# Nanobody interface review: an integrase DNA-binding domain

The target was an integrase DNA-binding domain-containing protein from Helicobacter sp. 13S00482-2.

Target sequence: MTELEIKNAKPKEKDYFLSDIKGLRLLVHHLGYKYWQYRYTHQKRRKLINLGSYPHVSLLQARKKALEYQELILNH

Starting nanobody, numbered sequentially along the chain: EVQLVESGGGVVQPGGSLRLSCAASGSHSGDYLWAWYRQAPGKQRELVALIDSDDSAFSADSVKGRFTISRVNAKDTVYLQMNSLRPEDTALYYCYMFRFVGFSLSEYWGQGTLVTVSS

The predicted pose of the binder on its target:
């Protein structure tokens, strides 16, 4: 995703997501909130970690957080 | 307002052990993620361990098998058990907590506790 896509993302009738690097997505909440989420699978269960809200957490900061979590979680 | 208070840092010889504690003040409801970060002199702060709201716990590869994060929900406390300490583990260790309740989110950092591993 790009900063332009994030800035142009408008709320819709239902929540939707913008995907980025592996595991990282932005939730565009129907009430207008934008939340960074990191998704992973552990022991065959889907898990979700909230990384913070846009714009307080920038795209670059969200990617850094996601990569940090990925390193711990995916047994590199 | 929530405050995180770390304790348990100190000076220890290589091969020794320390247990860091981080206690949160105030009432806590919702999903919690806890983590420990560290920052050595001249280096960037790095994630050392995290524990998710379902107690799934993970450690960085550099400390895997030596450091273990755990928590006690009834006491709003997270721990970092540090075994087989090495000089390169010398750093300021920070407690981190992320809380998400409804649509409110909060992020908290401790002031840090110093760990020095010296021969």
């Amino acid at each position: 995703m790009t900063e332009l896509e994030i800035k142009n993302a408008k709320p819709k009738e239902k929540d939707y997501f913008l995907s980025d690097i592996k595991g990282l997505r932005l939730l565009v909440h129907h009430l207008g909130y934008k939340y960074w989420q990191y998704r992973y699978t552990h022991q065959k269960r889907r898990k979700l970690i909230n990384l913070g809200s846009y714009p307080h957490v920038s795209l670059l900061q969200a990617r850094k957080k996601a990569l940090e979590y990925q390193e711990l979680i995916l047994n590199h | 307002e929530v405050q995180l208070v770390e304790s348990g840092g100190g000076v220890v010889q290589p091969g020794g052990s320390l247990r860091l504690s981080c206690a949160a003040s105030g009432s806590h409801s919702g999903d919690y993620l806890w983590a420990w970060y560290r920052q050595a002199p001249g280096k960037q702060r790095e994630l050392v361990a995290l524990i998710d709201s379902d107690d799934s716990a993970f450690s960085a590869d550099s400390v895997k098998g030596r450091f273990t994060i755990s928590r006690v929900n009834a006491k709003d406390t997270v721990y970092l058990q540090m075994n087989s300490l090495r000089p390169e583990d010398t750093a300021l260790y920070y407690c981190y907590m992320f809380r998400f309740v409804g649509f409110s989110l909060s992020e908290y950092w401790g002031q840090g506790t110093l760990v020095t591993v010296s021969s």

Every structure and binding outcome here came from computation, not from experimental measurement.

## The CDR2 and CDR3 contacts

The first variant combined S56K in CDR2 with F103L and L105D in CDR3, and came out behind the starting design in the prediction. Originally, S56 hydrogen-bonded to target K47, F103 lay against target H29, L31, Y33 and Y35, and L105 met target Y35, G52 and S53. The variant could not be placed reliably. Lysine beside a lysine, a smaller side chain at 103 and a charge in a packing site were all possible causes.

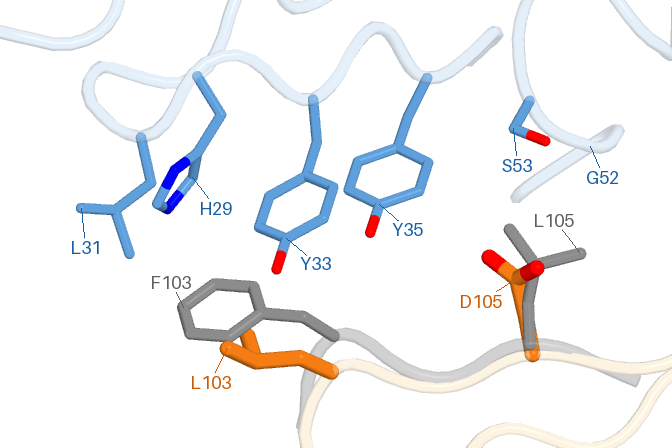
F103L and L105D are overlaid on the earlier pose near target H29, Y33, Y35 and G52, with old side chains gray, new ones orange and target residues blue. Here and below, any dashes link polar atoms that lie close in one sampled model; the discussion ignores those that don't recur across predictions.

With D54K, F58R and F100W together, predicted binding was greatly reduced. In the parent sequence, CDR2's D54 formed a salt bridge with target K47, while F58 nestled among target Y40, H42, L72 and I73. F100 in CDR3 touched target Y35 and N50. No dependable pose emerged, and although the charge reversal and the arginine in a largely hydrophobic site looked costly, neither was isolated.

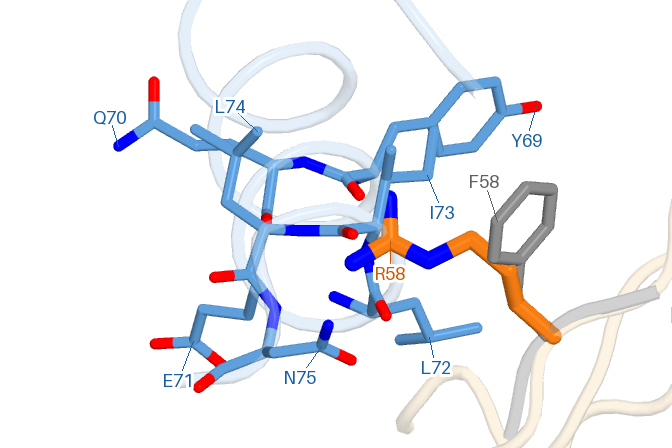
F58R is overlaid on the earlier pose beside target Y69, L72 and I73.

S56Y alone made the nanobody much less likely to bind, by the model. The small serine had hydrogen-bonded to target K47, whereas the tyrosine variant had no well-defined position on the target. Its ring may have been too bulky for the space, despite keeping a hydroxyl.

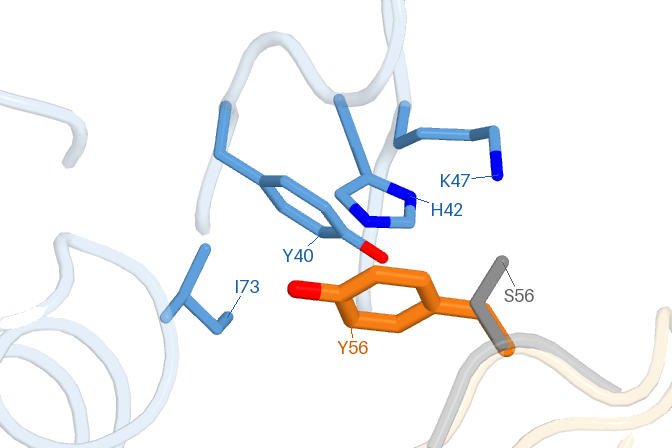
S56Y is overlaid on the earlier pose among target Y40, H42, K47 and I73.

S59E in CDR2 left predicted binding essentially unchanged. Serine had only grazed target L72, and the variant formed a backbone hydrogen bond with target H76. A backbone interaction need not depend on glutamate, and the edit was not kept.

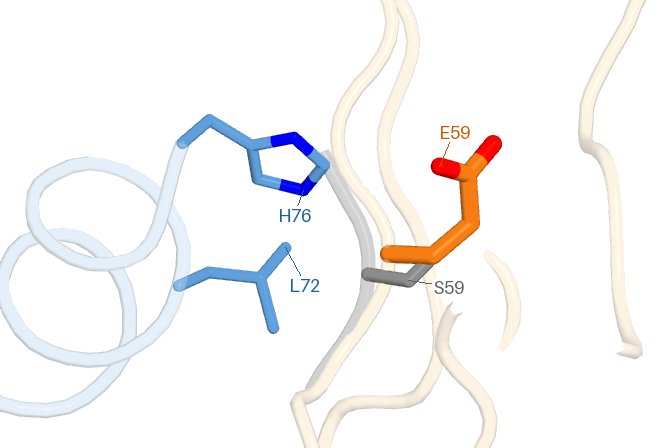
S59E is shown with target L72 and H76.

The modelled interaction got far weaker with D54Q. Aspartate had paired with target K47, and the neutral, longer glutamine gave no trustworthy complex. This suggested that the charge, the short reach or both mattered at 54.

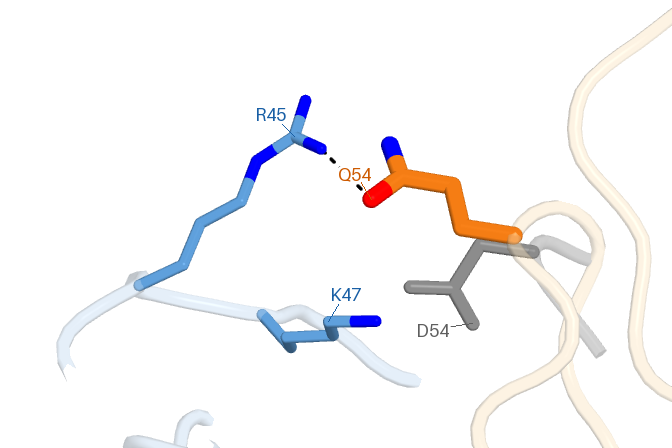
D54Q is shown near target R45 and K47.

L105F came out ahead in the prediction. Phenylalanine retained leucine's contacts with target Y35, G52 and S53 and also reached N50, so the larger side chain probably covered this surface more fully. Elsewhere, binder S59 gained a backbone hydrogen bond to target H76, while binder F103 lost its own to target Y35. This variant became the parent sequence.

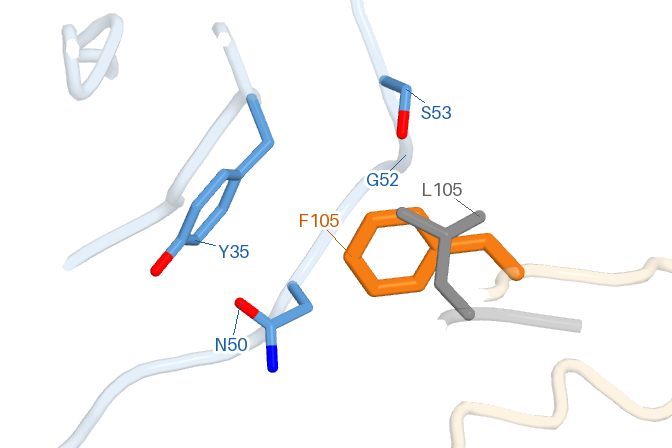
L105F is shown against target Y35, N50, G52 and S53.

## CDR2 around target K47 and L72

S56R was predicted to be very harmful. It replaced the serine that hydrogen-bonded to target K47, and the resulting binding mode was uncertain. A long, positive side chain could have both crowded the site and repelled that lysine.

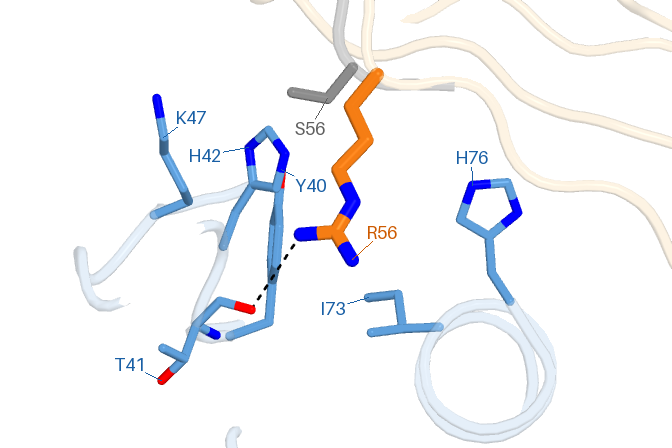
S56R is shown near target Y40, H42 and K47.

F58L fell far behind the parent sequence in the prediction. The phenylalanine had contacted target Y40, H42, L72, I73 and H76, linking a strand to the helix and chain end. With leucine, the model found no convincing arrangement. Hydrophobicity alone was apparently insufficient, and the ring's size or flat shape seemed important.

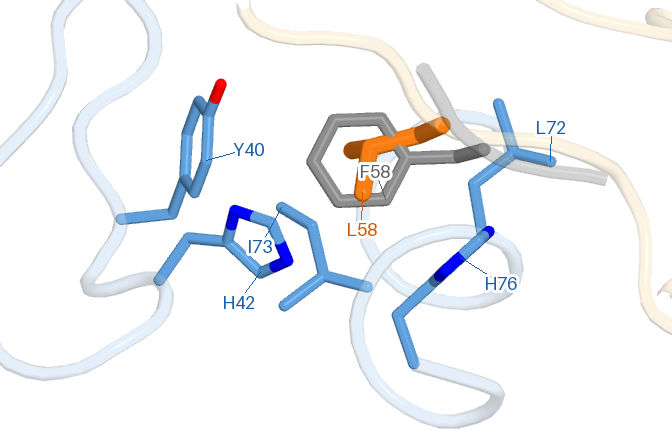
F58L is shown among target Y40, H42, L72, I73 and H76.

Predicted binding dropped sharply when L50T and D54E in CDR2 were combined with E107T in CDR3. Binder L50 had rested on target Y69 and L72, while D54 and E107 formed salt bridges with target K47 and K65, respectively. The variant had no reliable pose, leaving reduced hydrophobic packing, a longer acid and a lost charge as inseparable explanations.

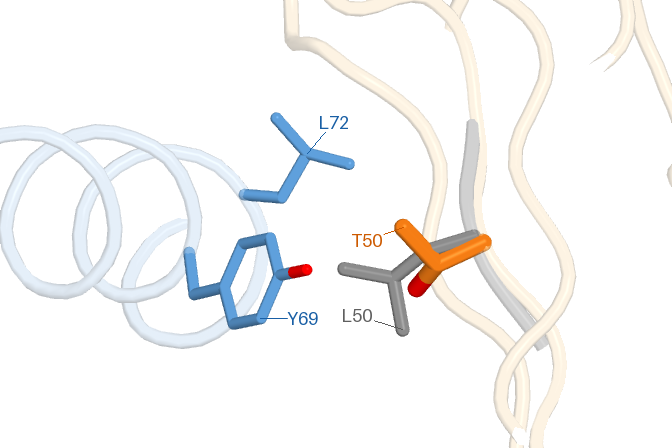
L50T is overlaid on the earlier pose beside target Y69 and L72.

With S56D, the modelled interaction got stronger. Serine's hydrogen bond to target K47 gave way to a salt bridge, and the aspartate also touched target H42. Binder D52 gained a salt bridge to the same lysine, and binder D54 packed against it. A compact, negative side chain appeared to suit this spot, consistent with the poorer tyrosine, arginine and lysine variants. S56D was carried forward.

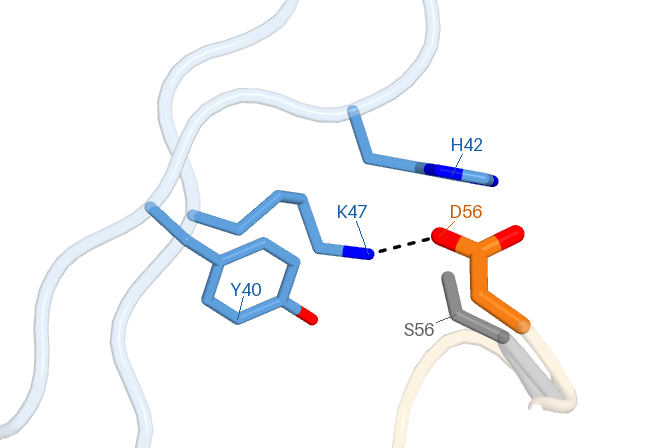
S56D is shown with target Y40, H42 and K47.

## The surface from target I49 to H76

L33D in CDR1 was less likely to bind, by the model. Leucine had packed against target I49 and Y69, but aspartate hardly reached I49. Binder L50 also lost target Y69, and several CDR3 contacts shifted, with F98 leaving target N50 and L51 for I49. A charge probably fitted this hydrophobic patch poorly.

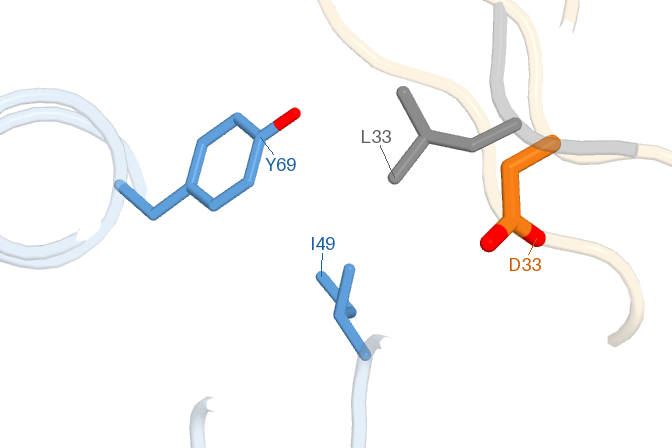
L33D is shown beside target I49 and Y69.

The combination of L50F, D52T and E107D improved predicted binding. Binder F50 kept leucine's contacts with target Y69 and L72 and added I49 and I73. Binder T52 packed on target I49, giving up aspartate's hydrogen bond to Y40 and salt bridge to K47. The shorter D107 did not keep the bridge to target K65, and binder D54 and F100 lost their packing on target K47 and N50, respectively. Broader hydrophobic packing may have outweighed these losses, but no single edit could be credited. All three entered the parent sequence.

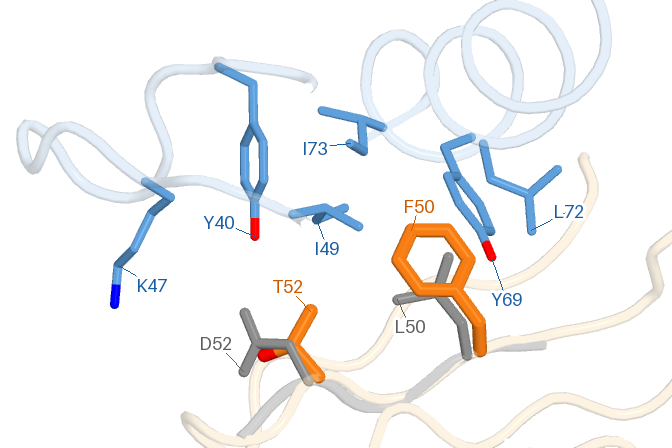
L50F and D52T are shown with target Y40, K47, I49, Y69, L72 and I73.

S59E, tried again on this newer parent sequence, came out far behind in the prediction. A hydrogen bond to target H76 replaced serine's backbone-mediated one. Binder F105 lost target Y35 and N50, which binder F100 picked up, and binder D31 gained a hydrogen bond to N50. The local contacts did not explain so large a drop, though the CDR3 rearrangement may have contributed. The earlier neutral result suggested that this edit depended on the surrounding sequence.

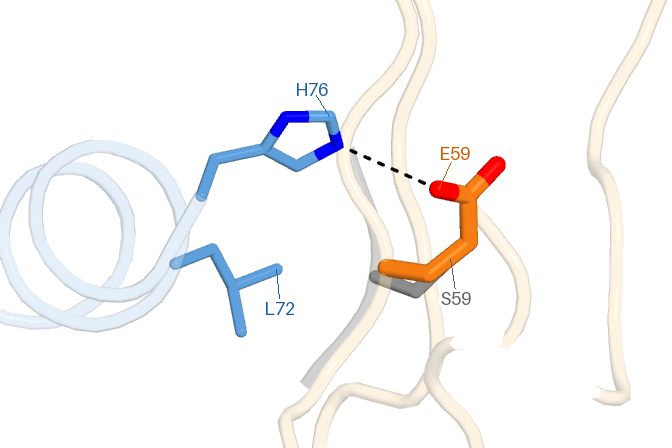
S59E is shown next to target L72 and H76.

## CDR3 on the target's strands, and the edge of CDR2

F100G was predicted to be helpful. By this stage the phenylalanine only brushed target N50, and glycine made no lasting contact, but binder D107 gained a salt bridge with target K65. Removing an underused ring, or adding backbone freedom, may have let CDR3 settle better. The edit joined the parent sequence.

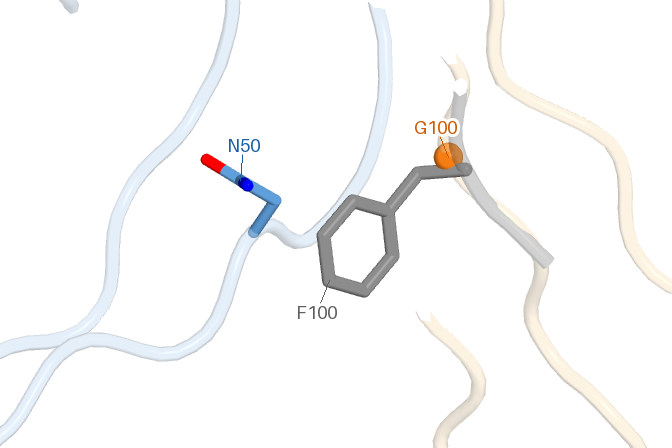
F100G is shown near target N50.

F103H came out roughly level in the prediction. Histidine kept phenylalanine's contacts with target H29 and Y33 but lost Y35. The site seemed to tolerate a smaller, more polar ring, and the edit was not adopted.

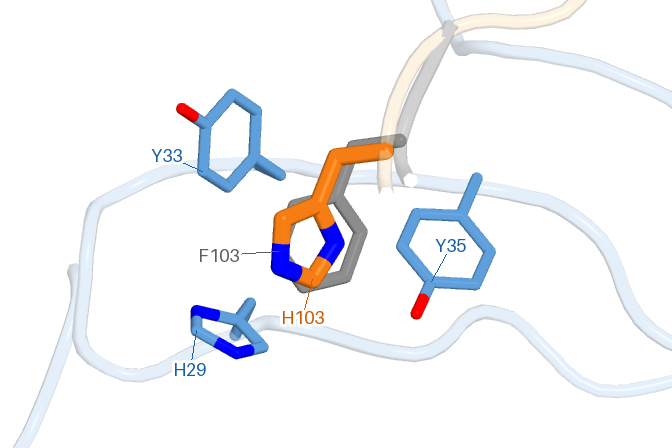
F103H is shown with target H29, Y33 and Y35.

Predicted binding was about the same with F103W. Tryptophan retained target Y35 and exchanged H29 and Y33 for L27. Different rings could apparently find comparable packing here, and phenylalanine stayed in the parent sequence.

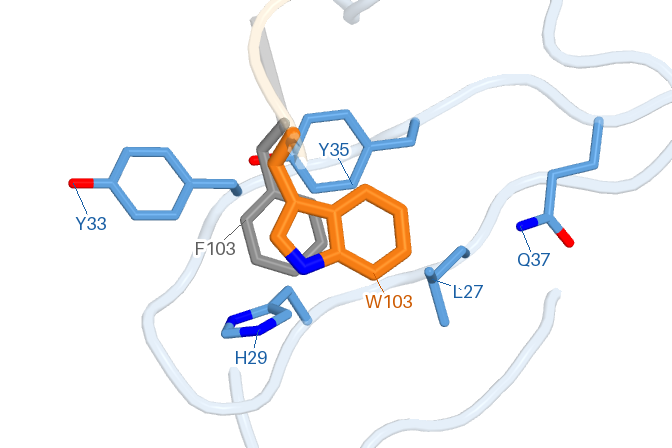
F103W is shown among target L27, H29, Y33 and Y35.

F105M was predicted to be harmless, with no clear gain. Methionine touched target Y35, N50 and G52 just as phenylalanine had, and binder F103 recovered its backbone hydrogen bond to Y35. Position 105 thus seemed to need hydrophobic reach more than an aromatic ring. The edit was not retained.

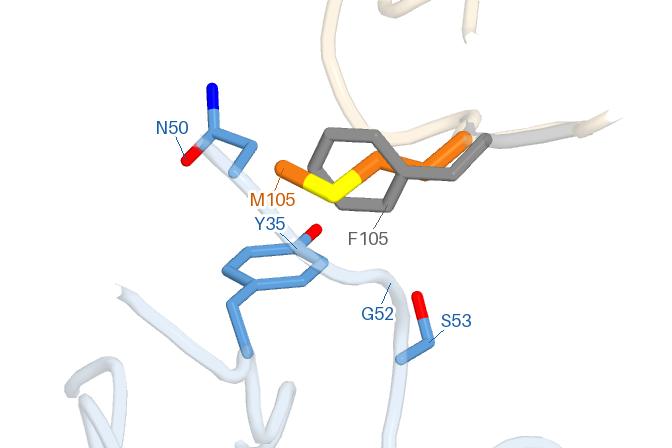
F105M is shown against target Y35, N50, G52 and S53.

A57T in CDR2 made little difference to the modelled interaction. Alanine had no persistent target contact and threonine only skimmed target H76, while binder T52 lost its packing on target I49. The position appeared peripheral, and alanine was kept.

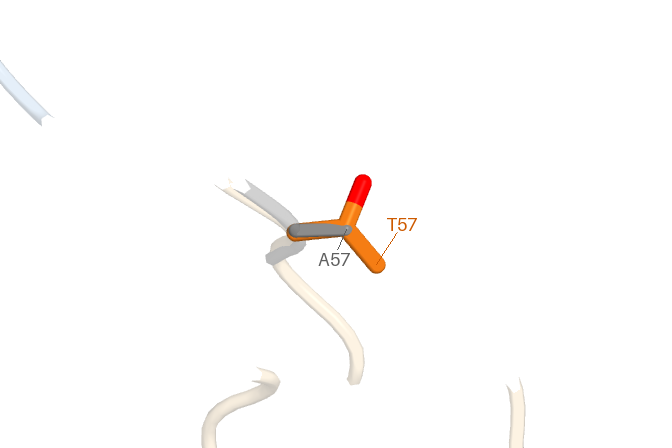
A57T is shown with no target residue close enough to be drawn.

## What the predictions favored

The best design carried L50F, D52T, S56D, F100G, L105F and E107D. It came out far ahead of the start in the prediction, with a confidently modelled interface.

Final sequence: EVQLVESGGGVVQPGGSLRLSCAASGSHSGDYLWAWYRQAPGKQRELVAFITSDDDAFSADSVKGRFTISRVNAKDTVYLQMNSLRPEDTALYYCYMFRGVGFSFSDYWGQGTLVTVSS

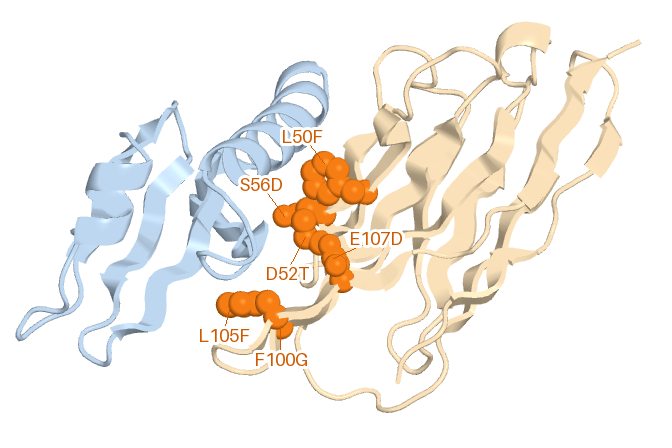
The whole final complex is shown with the target pale blue, the binder pale orange and the side chains that differ from the start as orange spheres.

The predictions favored a hydrophobic center on target I49, Y69, L72 and I73, covered by binder L33, F50, T52 and F58. Position 58 preferred its aromatic ring, and 33 preferred leucine to an acid. F50 and T52 were supported only as part of a combination. The untested framework also contributed: binder L47 and A60 packed on the helix, Y37 hydrogen-bonded to target E68, and K64 met target N75 and H76.

Beside that center, the model favored short acids at binder 54 and 56 facing target K47, with another acid at 107 pairing with target K65. In CDR3, F98 lay on target N50, L51 and G52. Position 105 suited phenylalanine or methionine, 103 accepted each ring tried, and 100 did better as glycine than phenylalanine in the later background.

The predictions argued against bulky or positive residues at binder 56, glutamine at 54, leucine at 58, aspartate at 33 and, in the later background, glutamate at 59.